User: The target is the DUF4065 domain-containing protein from Leptospira.

Target sequence: METKIDQMKSSEKEKLDQLILFFAIEHTKNSHRLLHMTMLLKFIDLFELTLLEDYGTPPIGFSYTAHPQGPVPEDLYGKIKTEKYTSNLFKVIKPNRSVSKGVVIQPLAKEYNLDYFSDIEIDKMYELIDKFSTNYQNNKAIIAATHKLKAWRSAWFNRRKQGQNKVPMNLRDMFDDKDNKYTLDNYEAYLTLKKY

Starting binder: MKKENKKLTLKQTRKWLRKNDYPILVYRQLVFVVLGDDEDLTRMMPVRKPNGNKAHVIIIKKGKKKTLSLIERDKDGKVVAKTFIEIIDE

A model of the two together, with the target as the first chain:
Amino acid sequence: METKIDQMKSSEKEKLDQLILFFAIEHTKNSHRLLHMTMLLKFIDLFELTLLEDYGTPPIGFSYTAHPQGPVPEDLYGKIKTEKYTSNLFKVIKPNRSVSKGVVIQPLAKEYNLDYFSDIEIDKMYELIDKFSTNYQNNKAIIAATHKLKAWRSAWFNRRKQGQNKVPMNLRDMFDDKDNKYTLDNYEAYLTLKKY
Amino acid sequence: MKKENKKLTLKQTRKWLRKNDYPILVYRQLVFVVLGDDEDLTRMMPVRKPNGNKAHVIIIKKGKKKTLSLIERDKDGKVVAKTFIEIIDE
Repeated sequence: METKIDQMKSSEKEKLDQLILFFAIEHTKNSHRLLHMTMLLKFIDLFELTLLEDYGTPPIGFSYTAHPQGPVPEDLYGKIKTEKYTSNLFKVIKPNRSVSKGVVIQPLAKEYNLDYFSDIEIDKMYELIDKFSTNYQNNKAIIAATHKLKAWRSAWFNRRKQGQNKVPMNLRDMFDDKDNKYTLDNYEAYLTLKKY
Repeated sequence: MKKENKKLTLKQTRKWLRKNDYPILVYRQLVFVVLGDDEDLTRMMPVRKPNGNKAHVIIIKKGKKKTLSLIERDKDGKVVAKTFIEIIDE
């Protein structure tokens, strides 16, 4: 079974790698610690899903599952958790002597390349760092932000059966048809173009 | 609403984008798609224009065909322009 990451075109994979490197470098600058997998996944959640909500086109194209701690892009999670994500820009490692099973992103490149991103995407990337990289060792604020995402809330509160720990998310649930019709039009165009 | 269909080289497209106040990153993304190694690639992104309008950018490479679509909207979401450019050889 192939993941979204395994199916990415070369330039799509490079954009994802540059995004991860950006979060790793900027999070380290602000927090003085390496970027842990959990924090990376929350940055990805908010980056993709708020841009989807605001503009109708997901900047990456992951599928998400609602977990207790917010959305999870399962393809990325699986690759990072098992240390199978490869990049020339960073390493995915488990720290020596850590008492946690956490995985961290260690930059190899000194600089990221923003040419892969639009101005709107770049603004979101810096916004997320500014808001959340001030919480050393505490993921509570960013997790709480992901709990506000409409597609997570719909999956978690409206479709979850008792005892389920994972519920598939429907990203159409990010849209309110009454106020943001053009974003829905953009999303439907995205869905059409991705099939071809 | 302004609606345009054009056939332009990459050089002509760069000039058109600049004349119409699109950020240089739109041209850079077009070049990545058109001249890159991927045989089929679709890239979509929102951008801002200096006048405060937003545009949805769609770049498609499929086989030998390369296209750029631009949908510009005002602050209320109303479409004010649609432009379609087929990229032709120099």

Expert: All structures and effects on binding described here are computed predictions, not laboratory measurements.

User: What does V47K do? The binder's V47, on strand 2, only grazes target S118, D119 and I120.

Expert: It is predicted to weaken binding sharply, leaving no reliable pose. Despite the acidic D119 nearby, a long, charged lysine may fit poorly where compact valine suits the strand.

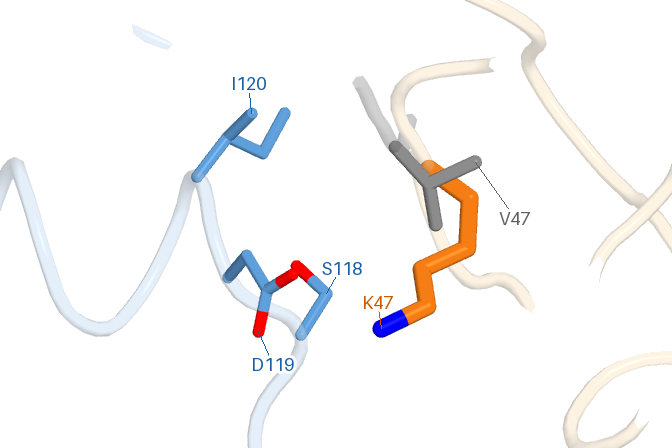
V47K appears beside target S118, D119 and I120, with the old side chain gray, the new one orange and target residues blue. Each close-up shows one of several predicted models, with close polar atoms joined by dashes; only those that persist from model to model count as bonds in the text.

User: And R48V? This strand 2 arginine forms salt bridges with target D119 and D123, packs against D119 and I120, and hydrogen-bonds to D119 through its backbone.

Expert: The mutant scores far below the current lead, still the starting design, and cannot be placed confidently. Valine probably lacks the reach and charge this acidic patch calls for.

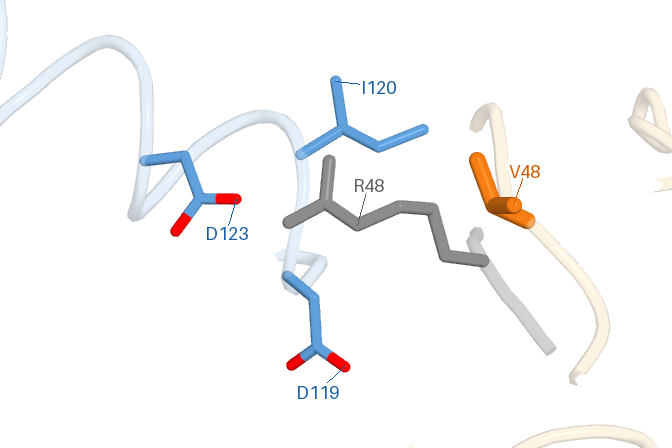
R48V is shown with target D119, I120 and D123.

User: What about M44Y? M44, also on strand 2, rests against target Y190 and L193.

Expert: It is expected to reduce affinity greatly, and no trustworthy pose emerges. A rigid ring may not fit where flexible methionine does.

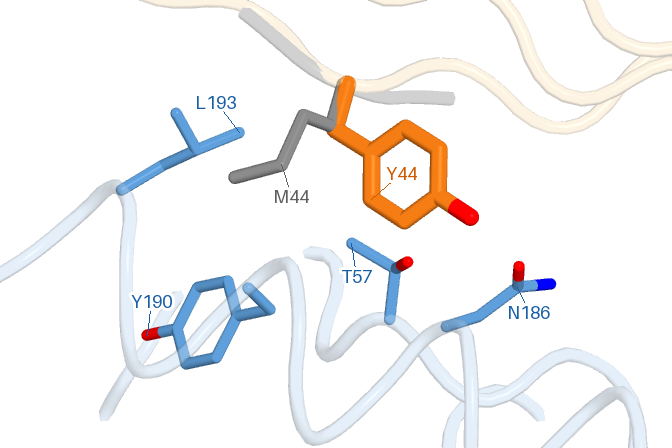
M44Y is overlaid on the earlier pose, with target T57, N186, Y190 and L193.

User: L41 on that strand lies against target K9 and E12. How does L41Q fare?

Expert: It is predicted to be harmful. Q41 touches only K9, and binder D38 loses a hydrogen bond to target S11, though binder H56 gains one to N186. A hydrophobic residue probably covers the carbon stems of K9 and E12 better.

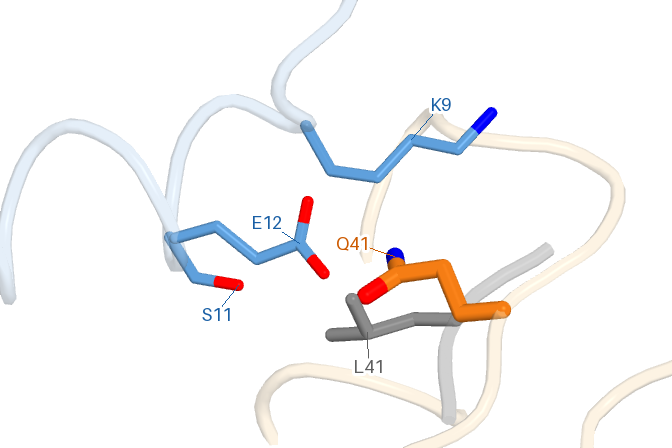
L41Q is shown with target K9, S11 and E12.

User: What happens with F32Y/R48E? F32, on helix 2, packs against target D115 and Y116, while R48 pairs with D119 and D123.

Expert: Predicted binding weakens drastically, with no dependable pose. Glutamate would likely repel both aspartates, but the two substitutions' effects cannot be separated.

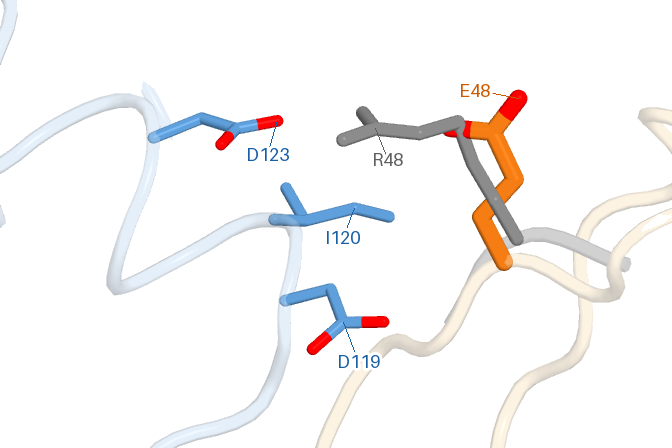
R48E is shown with target D119, I120 and D123.

User: How about L25T? L25, on helix 2, contacts target S118 and D119.

Expert: It is predicted to strengthen binding greatly and becomes the current lead. T25 keeps the S118 contact and hydrogen-bonds to the target's F117 backbone, while binder R48 and H56 stop packing on D119 and T57, respectively. A small hydroxyl side chain probably suits this polar loop better than leucine.

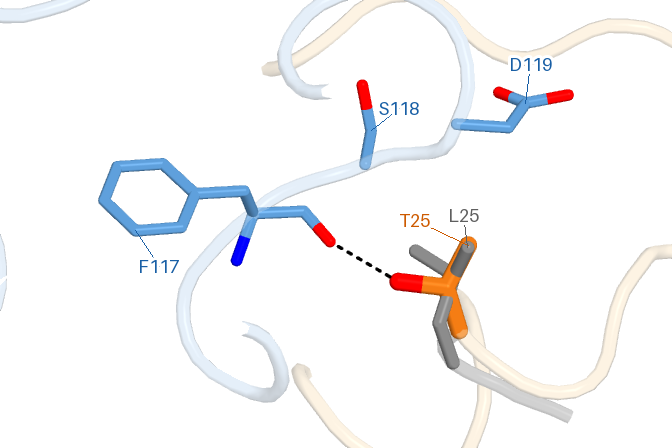
L25T is shown with target F117, S118 and D119.

User: With T25 in place, what does L41I do? The leucine still contacts target K9 and E12.

Expert: It is predicted to be harmless but no help, so L41 stays. Isoleucine keeps both contacts, as suits a similarly sized hydrophobic residue.

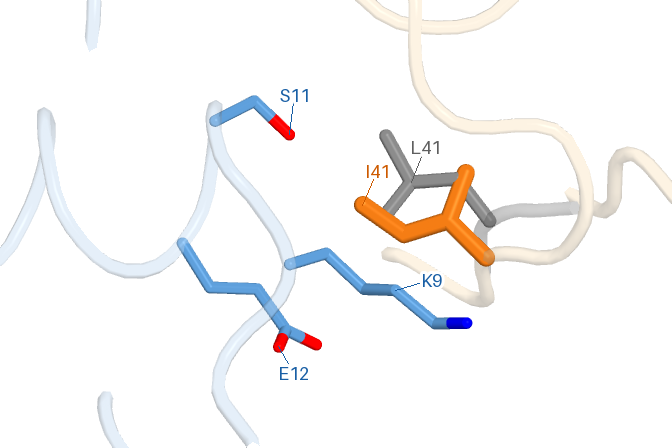
L41I is shown with target K9, S11 and E12.

User: Q29, on helix 2, hydrogen-bonds to the backbone of target D115 and leans on Y116. What comes of Q29K?

Expert: The mutant scores far below the current lead, and its pose is too uncertain to read. A long, charged side chain may be hard to accommodate against this target loop.

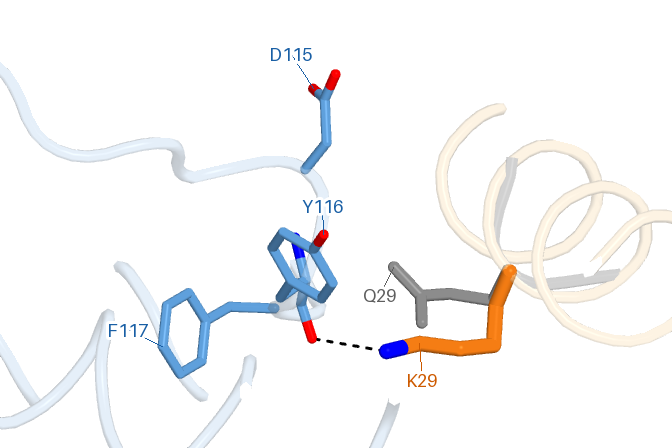
Q29K is shown with target D115, Y116 and F117.

User: And L41I/I60E? L41 meets target K9 and E12, and I60, on strand 3, just brushes L193.

Expert: The pair scores about level with the current lead and is not kept. Both positions retain their contacts, although binder R48 loses its backbone bond to D119. Position 60 seems peripheral enough to accept a charge.

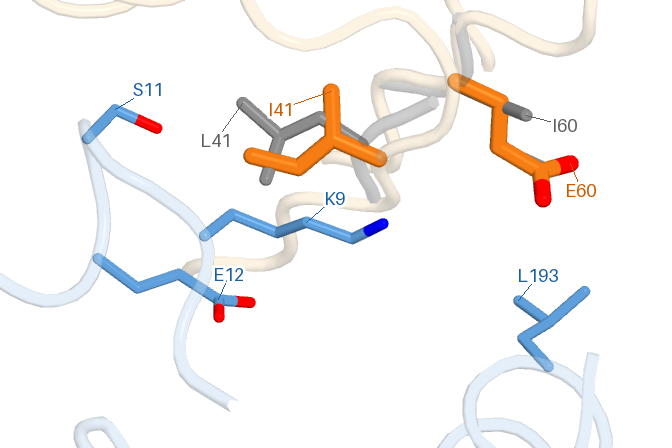
L41I/I60E is shown with target K9, S11, E12 and L193.

User: How does V47M fare? V47 still makes only glancing contact with target S118, D119 and I120.

Expert: It is expected to reduce affinity. M47 packs against S118, but binder T25 loses its hydrogen bond to the F117 backbone. As with lysine, the longer side chain may disturb how the target loop sits.

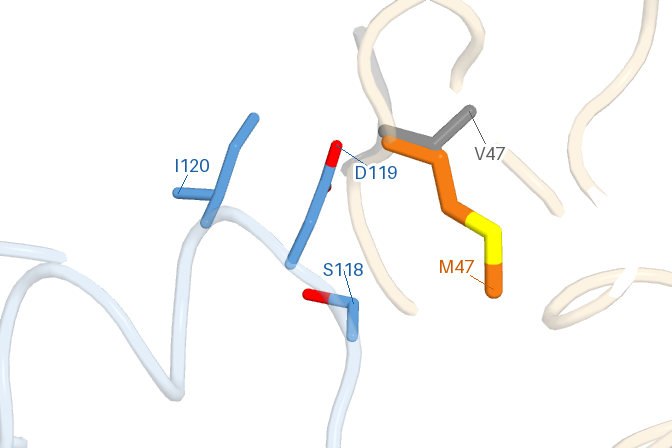
V47M is shown with target S118, D119 and I120.

User: What about L41I/I58T? L41 lies on target K9 and E12, and I58, on strand 3, rests against L193.

Expert: Predicted binding is essentially unchanged, and the pair is not carried forward. I41 now packs only against K9, and T58 hardly reaches L193. The contact from position 58 appears dispensable, perhaps because binder M44 also covers L193.

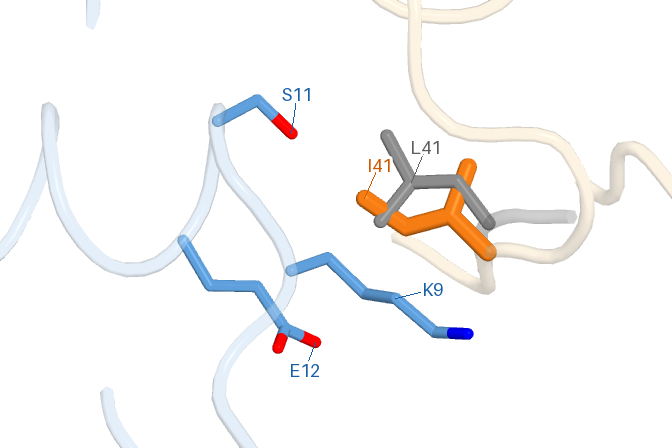
L41I is shown with target K9, S11 and E12.

User: What does M44F/R48P do? M44 now contacts target T57, Y190 and L193. R48 touches I120, pairs with D123 and bonds to D119 through its backbone.

Expert: The pair is predicted to be very harmful, with no credible pose. Either substitution could be responsible: phenylalanine brings a ring like the earlier tyrosine, while proline removes both the positive charge and the backbone NH, and tends to disrupt strands.

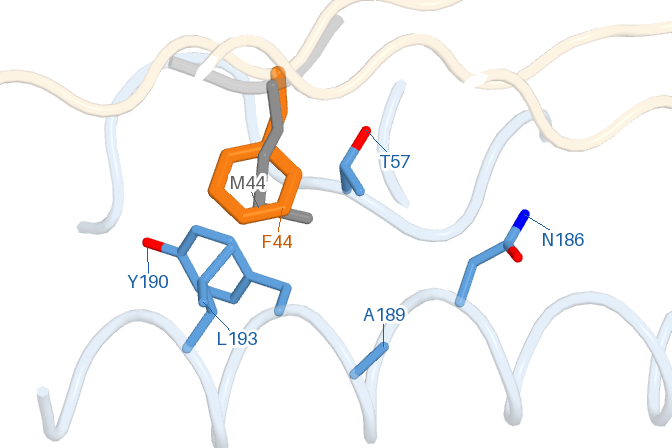
M44F is shown with target T57, N186, A189, Y190 and L193.

User: M45, on strand 2, packs against target S118. What happens with M45A?

Expert: It is predicted to be helpful and joins T25 in the current lead. A45 only skims S118 and E121, and binder T25 and Q29 lose their hydrogen bonds to the target backbone. The contacts do not explain the gain, though less bulk beside S118 may ease the fit.

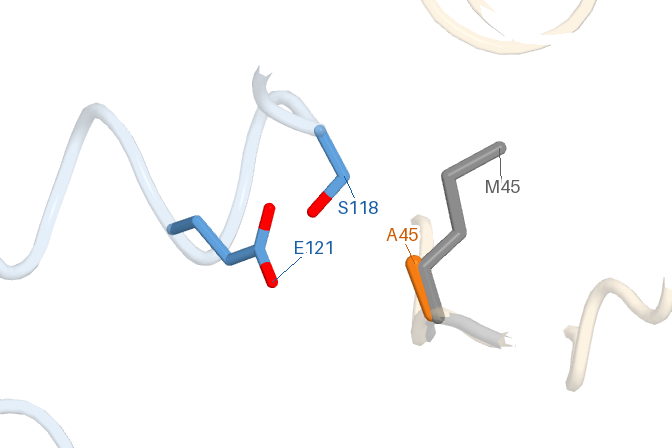
M45A is shown with target S118 and E121.

User: And M44V? In this design, M44 rests on target Y190 and L193.

Expert: The mutant scores below the current lead. V44 contacts T57 and Y190 but lets go of L193, while binder T42 picks up L193 and a backbone hydrogen bond to K194. Valine is probably too short to fill the space that methionine spans.

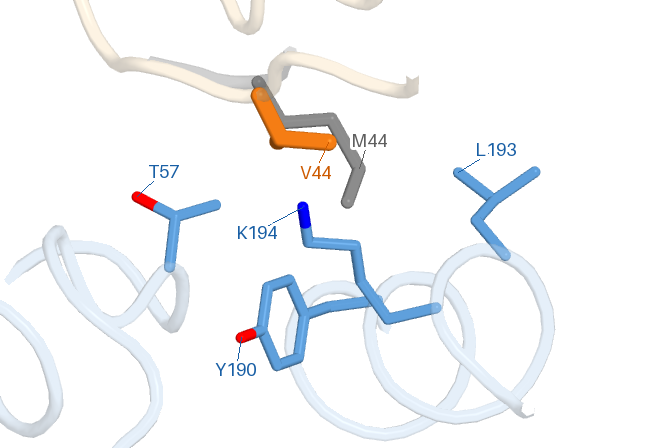
M44V is shown with target T57, Y190, L193 and K194.

User: What about Q29I? Q29 now sits only loosely against target D115, Y116, F117 and S118.

Expert: It is expected to leave affinity about the same, so it is not adopted. I29 packs against S118, binder T42 contacts L193, and binder R43 forms a salt bridge with E121. With glutamine's hydrogen bond already gone, a compact hydrophobic residue apparently costs little.

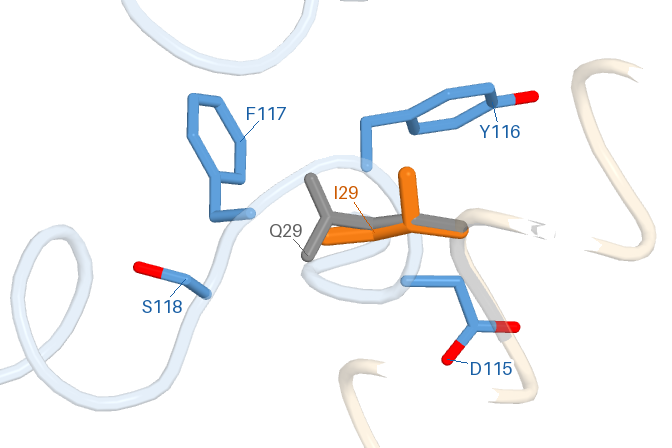
Q29I is shown with target D115, Y116, F117 and S118.

User: How does Q29I/H56L fare? Q29 grazes the same loop, and H56, on strand 3, packs against target T57 and N186.

Expert: The pair is predicted to strengthen binding and becomes the current lead. I29 lies against F117 and S118, and L56 keeps only the N186 contact. Binder T42 gains a backbone bond to K194, while binder R43 pairs with E121 and touches K15. Since Q29I alone makes little difference, the gain probably comes from H56L or from the combination. Leucine may sit better than polar histidine beside this target helix.

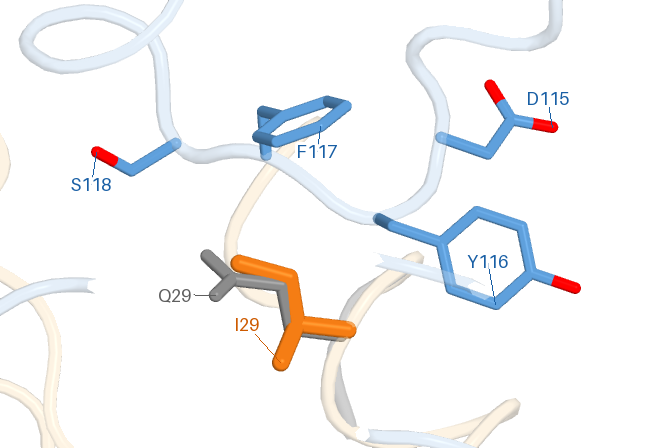
Q29I is shown with target D115, Y116, F117 and S118.

User: Which design is best overall?

Expert: The one carrying L25T/Q29I/M45A/H56L, which scores far above the start and has a confidently predicted interface.

Final binder: MKKENKKLTLKQTRKWLRKNDYPITVYRILVFVVLGDDEDLTRMAPVRKPNGNKALVIIIKKGKKKTLSLIERDKDGKVVAKTFIEIIDE

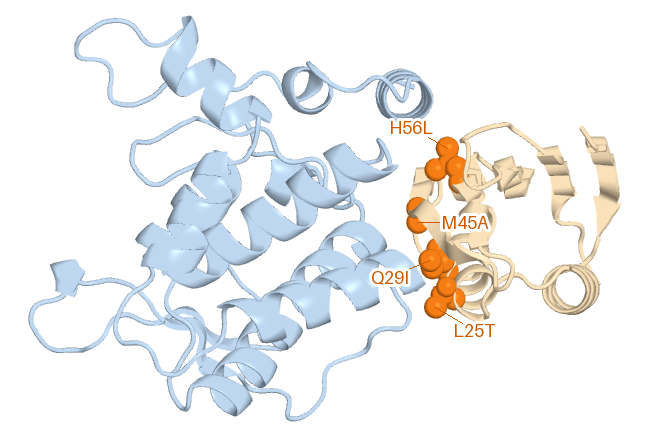
The final complex shows the target in pale blue, the binder in pale orange and the substituted side chains as orange spheres.

User: What does this target want from a binder?

Expert: The predictions favor arginine at binder position 48, facing target D119 and D123, and flexible, hydrophobic methionine at 44, against Y190 and L193. Near the target loop from D115 to S118, they favor small side chains: threonine at 25, alanine at 45 and valine at 47. Leucine or isoleucine suits 41, beside K9 and E12, and leucine at 56 does well together with isoleucine at 29. Binder R28, F32, D38 and P46 also hold the modelled interface, though none is tested alone, while 58 and 60 appear tolerant.

The predictions argue against removing the charge at 48, rings or a short side chain at 44, long side chains at 47, lysine at 29 and glutamine at 41.